Client: The target is a putative uroporphyrin-III c-methyltransferase from Gammaproteobacteria, possibly one domain of it: MIVCKRVYEDKDGYNEGYRVLVDKLWPRGVKKADFHYDEWNKAVAPSTELRKWFHETEDFAEFTQRYNKELEASPENWQSLLAIAKEKSLVLLYSGKDEQHNNAVVLKNFLEHRLSEIK

The starting nanobody, numbered sequentially, is: EVQLVESGGGLVQAGGSLRLFCAASGFTVSSSIMAWLRQAPGKRREWVALILRDGSTYYADSVKDRFTISRDNAKNTVSLQMNSLKPEDTAIYFCARRADGEPLLWGQGTQVTVSS

Predicted complex (target, then binder):
Amino acid sequence: MIVCKRVYEDKDGYNEGYRVLVDKLWPRGVKKADFHYDEWNKAVAPSTELRKWFHETEDFAEFTQRYNKELEASPENWQSLLAIAKEKSLVLLYSGKDEQHNNAVVLKNFLEHRLSEIK
Amino acid sequence: EVQLVESGGGLVQAGGSLRLFCAASGFTVSSSIMAWLRQAPGKRREWVALILRDGSTYYADSVKDRFTISRDNAKNTVSLQMNSLKPEDTAIYFCARRADGEPLLWGQGTQVTVSS
């Protein structure tokens, strides 16, 4: 099971699953000592160019296609996450305000698609 | 200074076994997420095995049940036991460490060649 959780709405955090921050920048105002996470995987986040492009255009459908291409180009960044998701819940932590249109949602769908292909 | 040095590579016949070693310095292997990756000629680097801080292990499907990652905290080493080797396992193998917010850090690698 793969879920997305916004960092600011998960402050006293569930201890379930493998908790990975998938943003390029550490969330503002969050101290590491106060935040429960297992991994900060900065490399799996969208490129800086793509993030800026999405901020300007707000075209989530095109962002999704371009981010999927970035993920496909660097499988070493997410292959271990896929293996973990087979064994336990994977919690994708993110900081952005839009809970429906963000990089964690795209990554979740990408990983879920890869999980369905394994069968 | 953080340093990873791989060893134990070589030429082996298909069906054979080989054990790789990774000597770490500048940090404690038990305090990090440690991994093995590999890169075959003309292909992208791919993840092979992972050992988390709590000792949990995970494997790529292509090597599951044939490879075993392990950690010796006293020697500060990580190893990869590779059994039932196939020609498609031929690659440069890299030991890697994931530190918070950093790209994977890997050593120079060790060549494994599996002949048919």

Consultant: Every structure and outcome here is a computed prediction, not a measurement.

Client: What do Y58H, R98L and G101I do to the binder? Y58 in CDR2 rests on target A83, I84 and E87. In CDR3, R98 salt-bridges to target E39 and hydrogen-bonds to N41, while G101 grazes W40 and K42.

Consultant: This mutant scores below the start, which remains the working design. No reliable pose emerges. Leucine cannot make arginine's polar bonds, a plausible cost, though any of the substitutions could contribute.

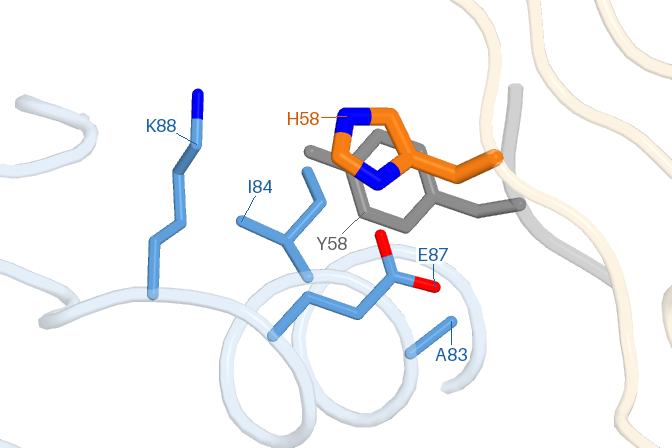
Y58H near target A83, I84 and E87, with the old side chain gray, the new one orange and target residues blue. The close-ups each come from a single predicted structure, whose polar contacts are dashed; the text counts only contacts that most of the models share.

Client: What about L52M, R53K and Y58V, all in CDR2? L52 lies against target Y18, R53 hydrogen-bonds to the backbone of target D38, and Y58 covers the helix residues A83, I84 and E87.

Consultant: The combination underperforms in silico and is dropped. M52 reaches target Y18 and I84, but V58 gives up I84, and K53 only brushes D38. Lysine may be a poor stand-in for arginine's longer, branched hydrogen-bond donor.

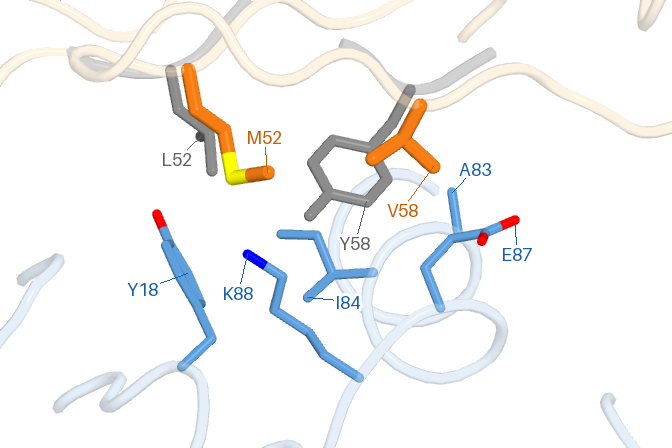
Y58V and L52M beside target Y18, A83, I84 and E87.

Client: And A99D with P103G in CDR3? A99 skims target W40, and P103 has no lasting contact.

Consultant: They are expected to enhance affinity greatly, and both enter the working design. Neither new residue adds a contact. Binder R98 gains a hydrogen bond to target S80, while some packing elsewhere disappears. Replacing rigid proline with glycine may let the loop resettle, but the aspartate's share cannot be separated.

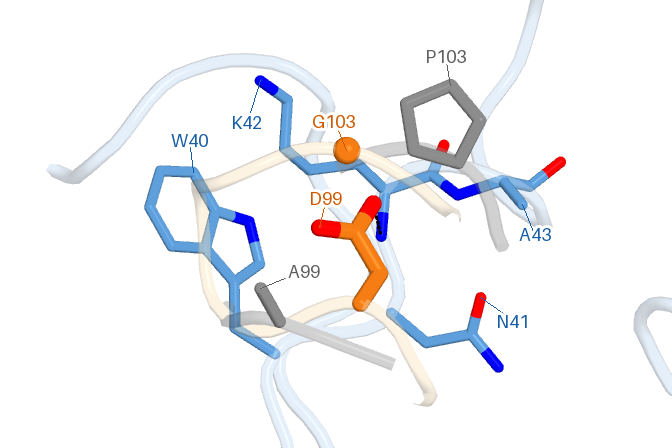
A99D and P103G near target W40, N41 and K42, with the old binder laid onto the new pose.

Client: Suppose we add L52M and R98Q? L52 touches target Y18, and R98 now has a salt bridge to target E39 and a hydrogen bond to S80.

Consultant: That scores below the working design, so neither is kept. M52 still meets target Y18, and Q98 hydrogen-bonds to E39 and S80. Losing the charge pair may cost something in this setting.

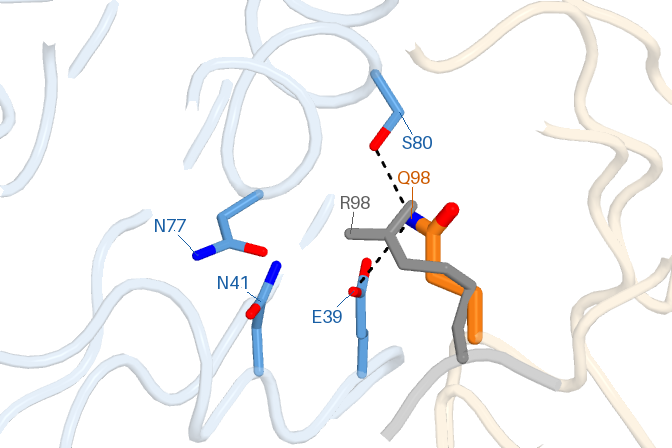
R98Q beside target E39, N41 and S80.

Client: How about L52M and R98Q together with S30R and Y58V? S30 in CDR1 has no regular target partner, Y58 sits on target A83, I84 and E87, and the others start as before.

Consultant: This mutant outperforms the working design in silico, and all four carry forward. Q98 bonds to target E39 and S80 and also packs against E39. M52 keeps Y18, V58 covers A83 and I84, and R30 stays free. Comparison with the previous mutant points to S30R, Y58V or both, though the contacts do not settle why.

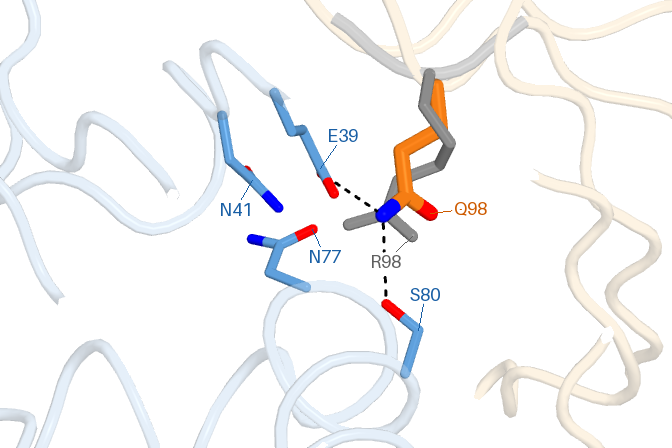
R98Q with target E39, N41, N77 and S80.

Client: What follows from V58R, Q98I, D99P and G103H? V58 rests on target A83 and I84, and Q98 links E39 and S80. D99 grazes target E39 and W40, and G103 grazes K42.

Consultant: They are expected to reduce affinity sharply and are discarded. The binder cannot be placed with confidence. A charge over a nonpolar patch, lost hydrogen bonds at 98 and a stiffer loop are all possible causes.

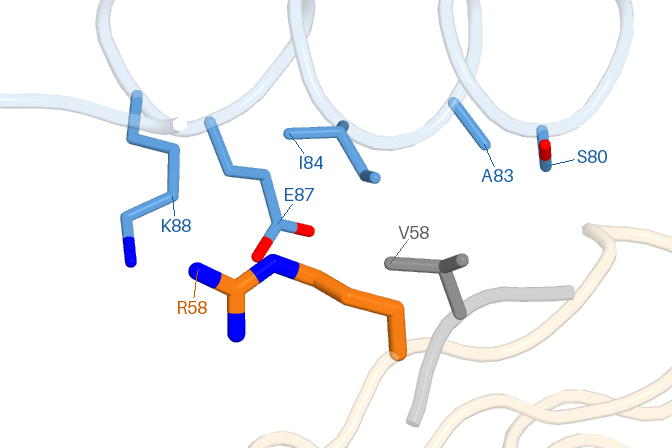
V58R near target A83, I84 and E87.

Client: And V58L, D99T and D100E? V58 and D99 start as before, while D100 in CDR3 lightly touches target K32, Y37 and W40.

Consultant: The mutant scores far below the working design, which stands. There is no dependable pose to inspect. Although V58L and D100E preserve chemical character, side-chain shape and length may matter here, as may the charge lost at 99.

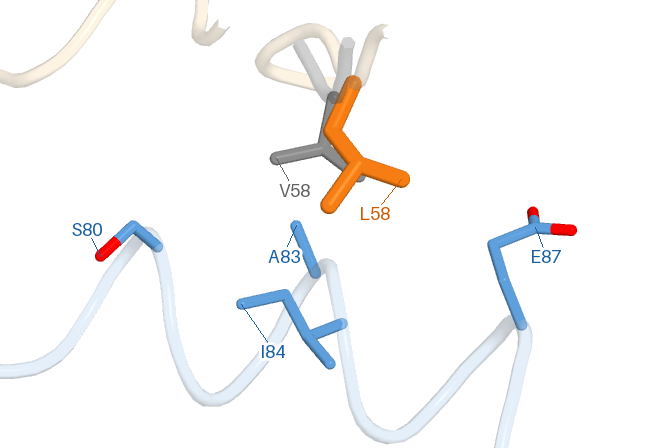
V58L near target S80, A83 and I84.

Client: What of L50I, M52L, Y59R and G103L? In CDR2, L50 skims target S80 and I84, M52 lies on Y18, and Y59 skims A83. G103 is just within reach of target K42.

Consultant: It underperforms badly in silico and is set aside. I50 packs against target S80 and L52 against Y18 and I84, but V58 loses I84, and R59 and L103 find no steady partner. These modest shifts do not explain so large a drop.

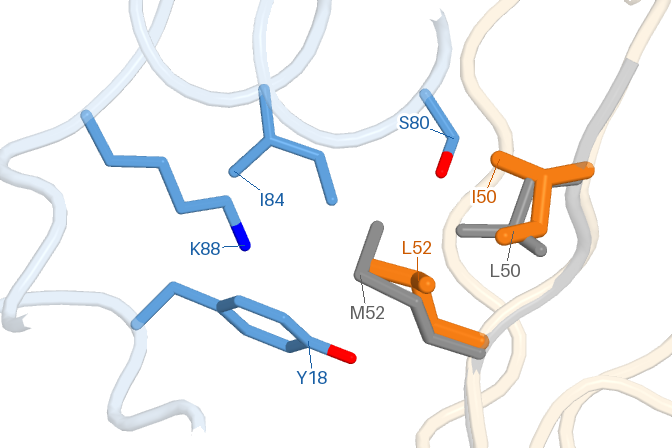
M52L and L50I beside target Y18, S80 and I84.

Client: How do I33L and L104R fare? I33 in CDR1 leans on target E39, and L104 in CDR3 brushes target A43 and N77.

Consultant: The pair is expected to reduce affinity, so nothing changes. L33 retains target E39, and R104 hydrogen-bonds to N77. However, Q98 loses its bond to E39, and framework R44 shifts its backbone partner from target E72 to A73 and leaves P75. The new bond may not repay that disturbance.

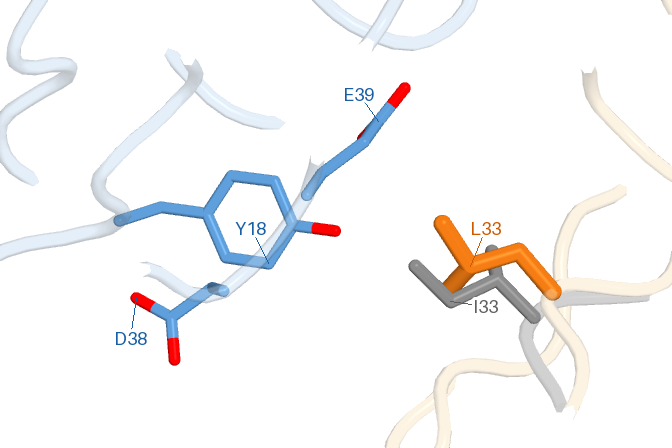
I33L near target Y18, D38 and E39.

Client: What about I33V with R53K? I33 contacts target E39, and R53 bonds to the target's D38 backbone.

Consultant: This scores far below the working design and is not adopted. V33 slips off target E39 and K53 loses the backbone bond, although M52 gains I84. Loosening neighbouring holds on this stretch of the target probably accounts for the drop.

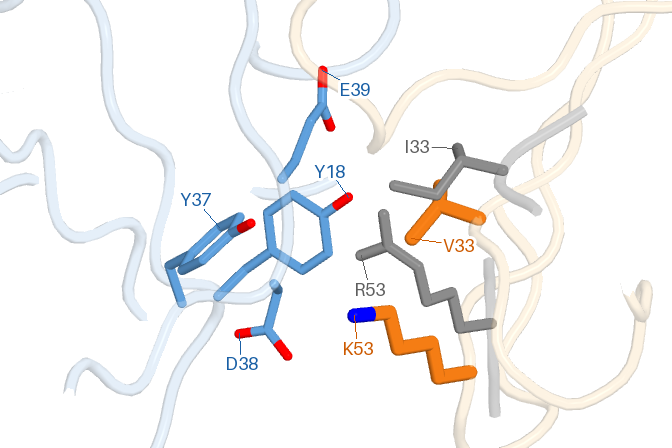
I33V and R53K beside target Y37, D38 and E39.

Client: And S31N with Q98Y? S31 in CDR1 makes no consistent contact, while Q98 hydrogen-bonds to target E39 and S80.

Consultant: A large reduction in affinity is expected, and both are dropped. N31 stays clear of the target, and Y98 merely grazes target E39, E76 and S80. The rigid ring seems unable to reproduce glutamine's bridge between strand and helix.

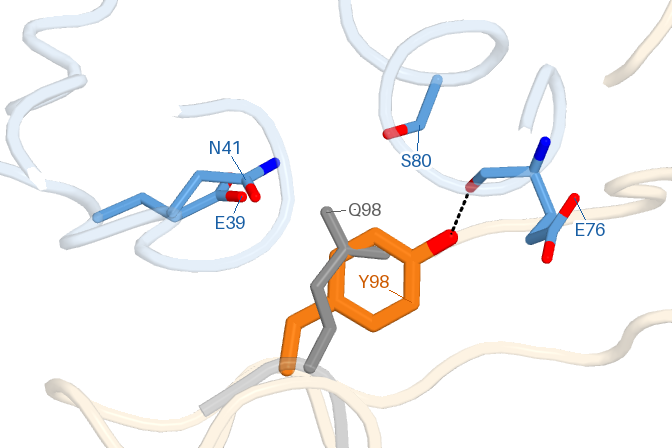
Q98Y among target E39, E76 and S80.

Client: What happens with M52L, Q98R and D99P? M52 meets target Y18, Q98 bridges E39 and S80, and D99 lightly touches E39 and W40.

Consultant: The mutant underperforms heavily in silico, leaving the working design intact. L52 keeps target Y18, and R98 restores the salt bridge to E39 while bonding to S80. Since that leucine and arginine served in an earlier working design, I suspect P99, which removes a charge and constrains the backbone.

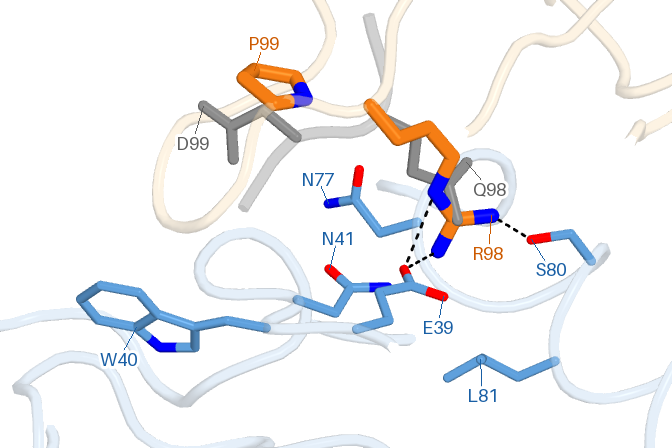
Q98R and D99P near target E39, W40 and S80.

Client: Then M52L and R53K, which start on target Y18 and the D38 backbone respectively?

Consultant: They score below the working design and are not retained. L52 holds target Y18 and L50 gains I84, but K53 again fails to bond to D38. That recurring loss suggests arginine matters, though R53K never appears alone.

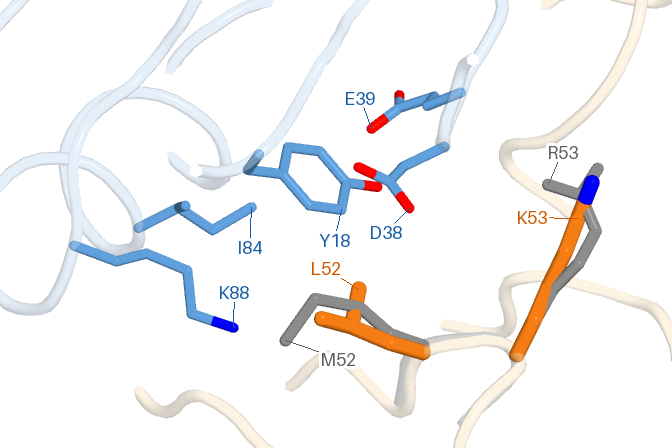
M52L and R53K beside target Y18 and D38.

Client: What do R30S, S31D, V58A and G103P give? R30 and S31 have no steady partners, V58 covers target A83 and I84, and G103 skims K42.

Consultant: They are expected to reduce affinity substantially, so none stays. A58 reaches only target A83, Q98 loses its bonds to E39 and S80, and framework L37 leaves target E76. L50 and M52 pick up I84, and G101 gains a backbone bond to W40, apparently too little compensation. The proline may misposition CDR3.

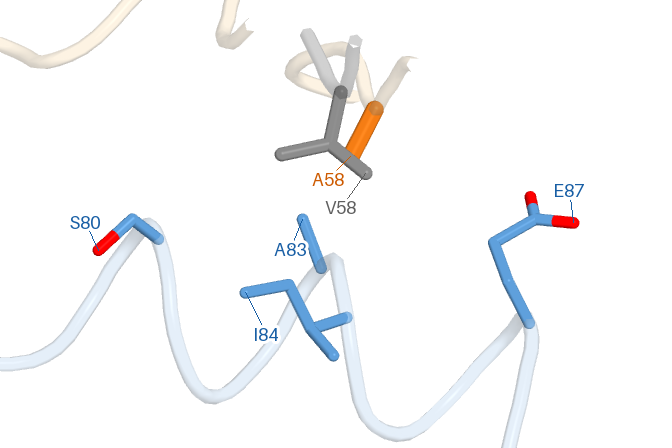
V58A near target A83 and I84.

Client: How about I33V, D54K and V58I? I33 rests on target E39, D54 in CDR2 has no stable contact, and V58 lies on target A83 and I84.

Consultant: This mutant outperforms the working design in silico and replaces it. V33 keeps target E39, I58 extends to E87, and K54 brushes D38. M52 adds target I84, D99 packs against E39, and D100 forms a backbone-to-backbone bond with W40. Fuller helix coverage and a positive charge near acidic D38 are plausible benefits, but neither is isolated.

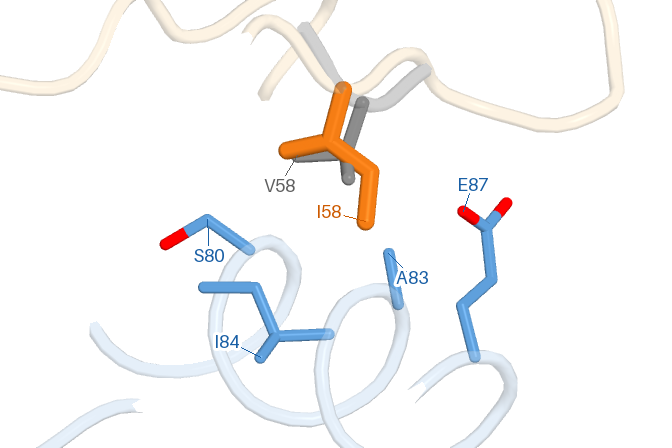
V58I beside target A83, I84 and E87.

Client: And V33H, Q98N and G101Y? V33 touches target E39, Q98 bonds to E39 and S80, and G101 bonds through its backbone to target K42.

Consultant: It scores far below the working design and is rejected. No trustworthy pose is found. Asparagine may be too short to span the gap, and the new rings may crowd the interface.

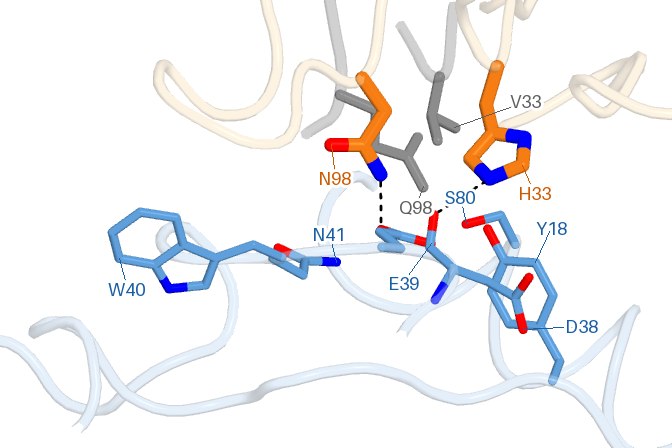
Q98N and V33H near target D38, E39 and S80.

Client: What about L50Y and D99I? L50 grazes target Y18, E39, S80 and I84, and D99 packs against E39.

Consultant: Affinity is expected to fall steeply, so the working design holds. The pose becomes uncertain. Tyrosine might not fit where leucine is already surrounded, or the loop may need its aspartate.

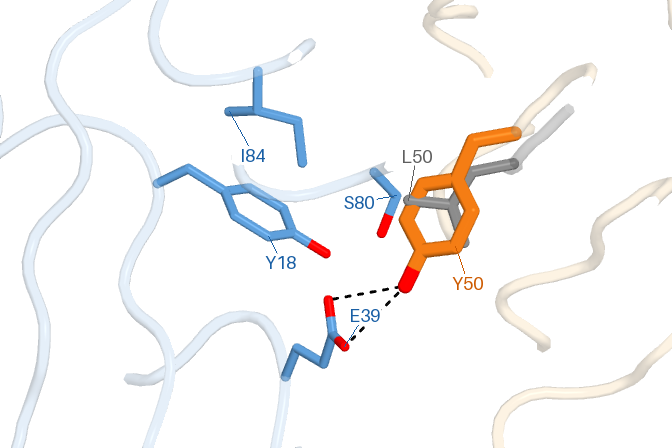
L50Y among target Y18, E39, S80 and I84.

Client: And D99L, D100Q, E102Q and G103L? D99 touches target E39, while D100 salt-bridges to target K32 and pairs backbones with W40. E102 and G103 skim target K42.

Consultant: The mutant underperforms severely in silico, yields no convincing pose and is dropped. Stripping negative charge from a loop near target lysines is a likely cost, as is replacing the flexible glycine.

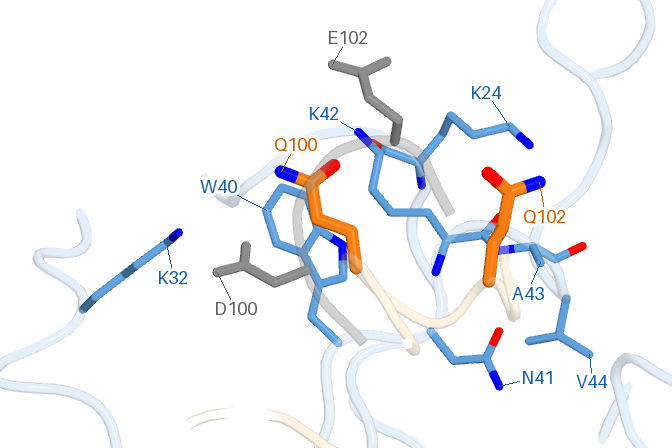
D100Q and E102Q near target K32, W40 and K42, with the mutant laid onto the earlier design's pose.

Client: Which design is best overall?

Consultant: The one carrying S30R, I33V, L52M, D54K, Y58I, R98Q, A99D and P103G. It scores far above the start, with a confidently predicted interface: EVQLVESGGGLVQAGGSLRLFCAASGFTVRSSVMAWLRQAPGKRREWVALIMRKGSTIYADSVKDRFTISRDNAKNTVSLQMNSLKPEDTAIYFCARQDDGEGLLWGQGTQVTVSS

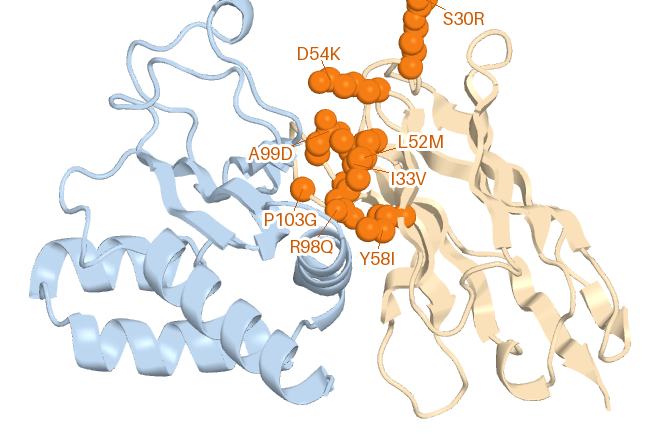
The final complex, with the target pale blue, the binder pale orange and side chains that differ from the start as orange spheres.

Client: What does this target want from a binder?

Consultant: The predictions favor nonpolar side chains against its helix and strand: isoleucine at 58 over target A83, I84 and E87, methionine at 52 between Y18 and I84, and compact valine at 33 on E39. They favor R53 for the target's D38 backbone, and a long hydrogen-bonding residue at 98, here glutamine, linking E39 and S80.

CDR3 does best acidic and rich in glycine, with D99 on target E39, D100 holding K32 and W40, G101 bonding to K42, and G103 kept small. The framework, never varied, also contributes: L37 meets target E76, R44 meets E72 and P75, and W47 meets Q79, S80 and A83, while D61 and K64 pair with target K86 and E87.

The predictions argue against lysine at 53, nonpolar, aromatic or short side chains at 98, replacing the loop's aspartates, and proline or bulk at 103. Because substitutions always come in groups, each preference remains an inference.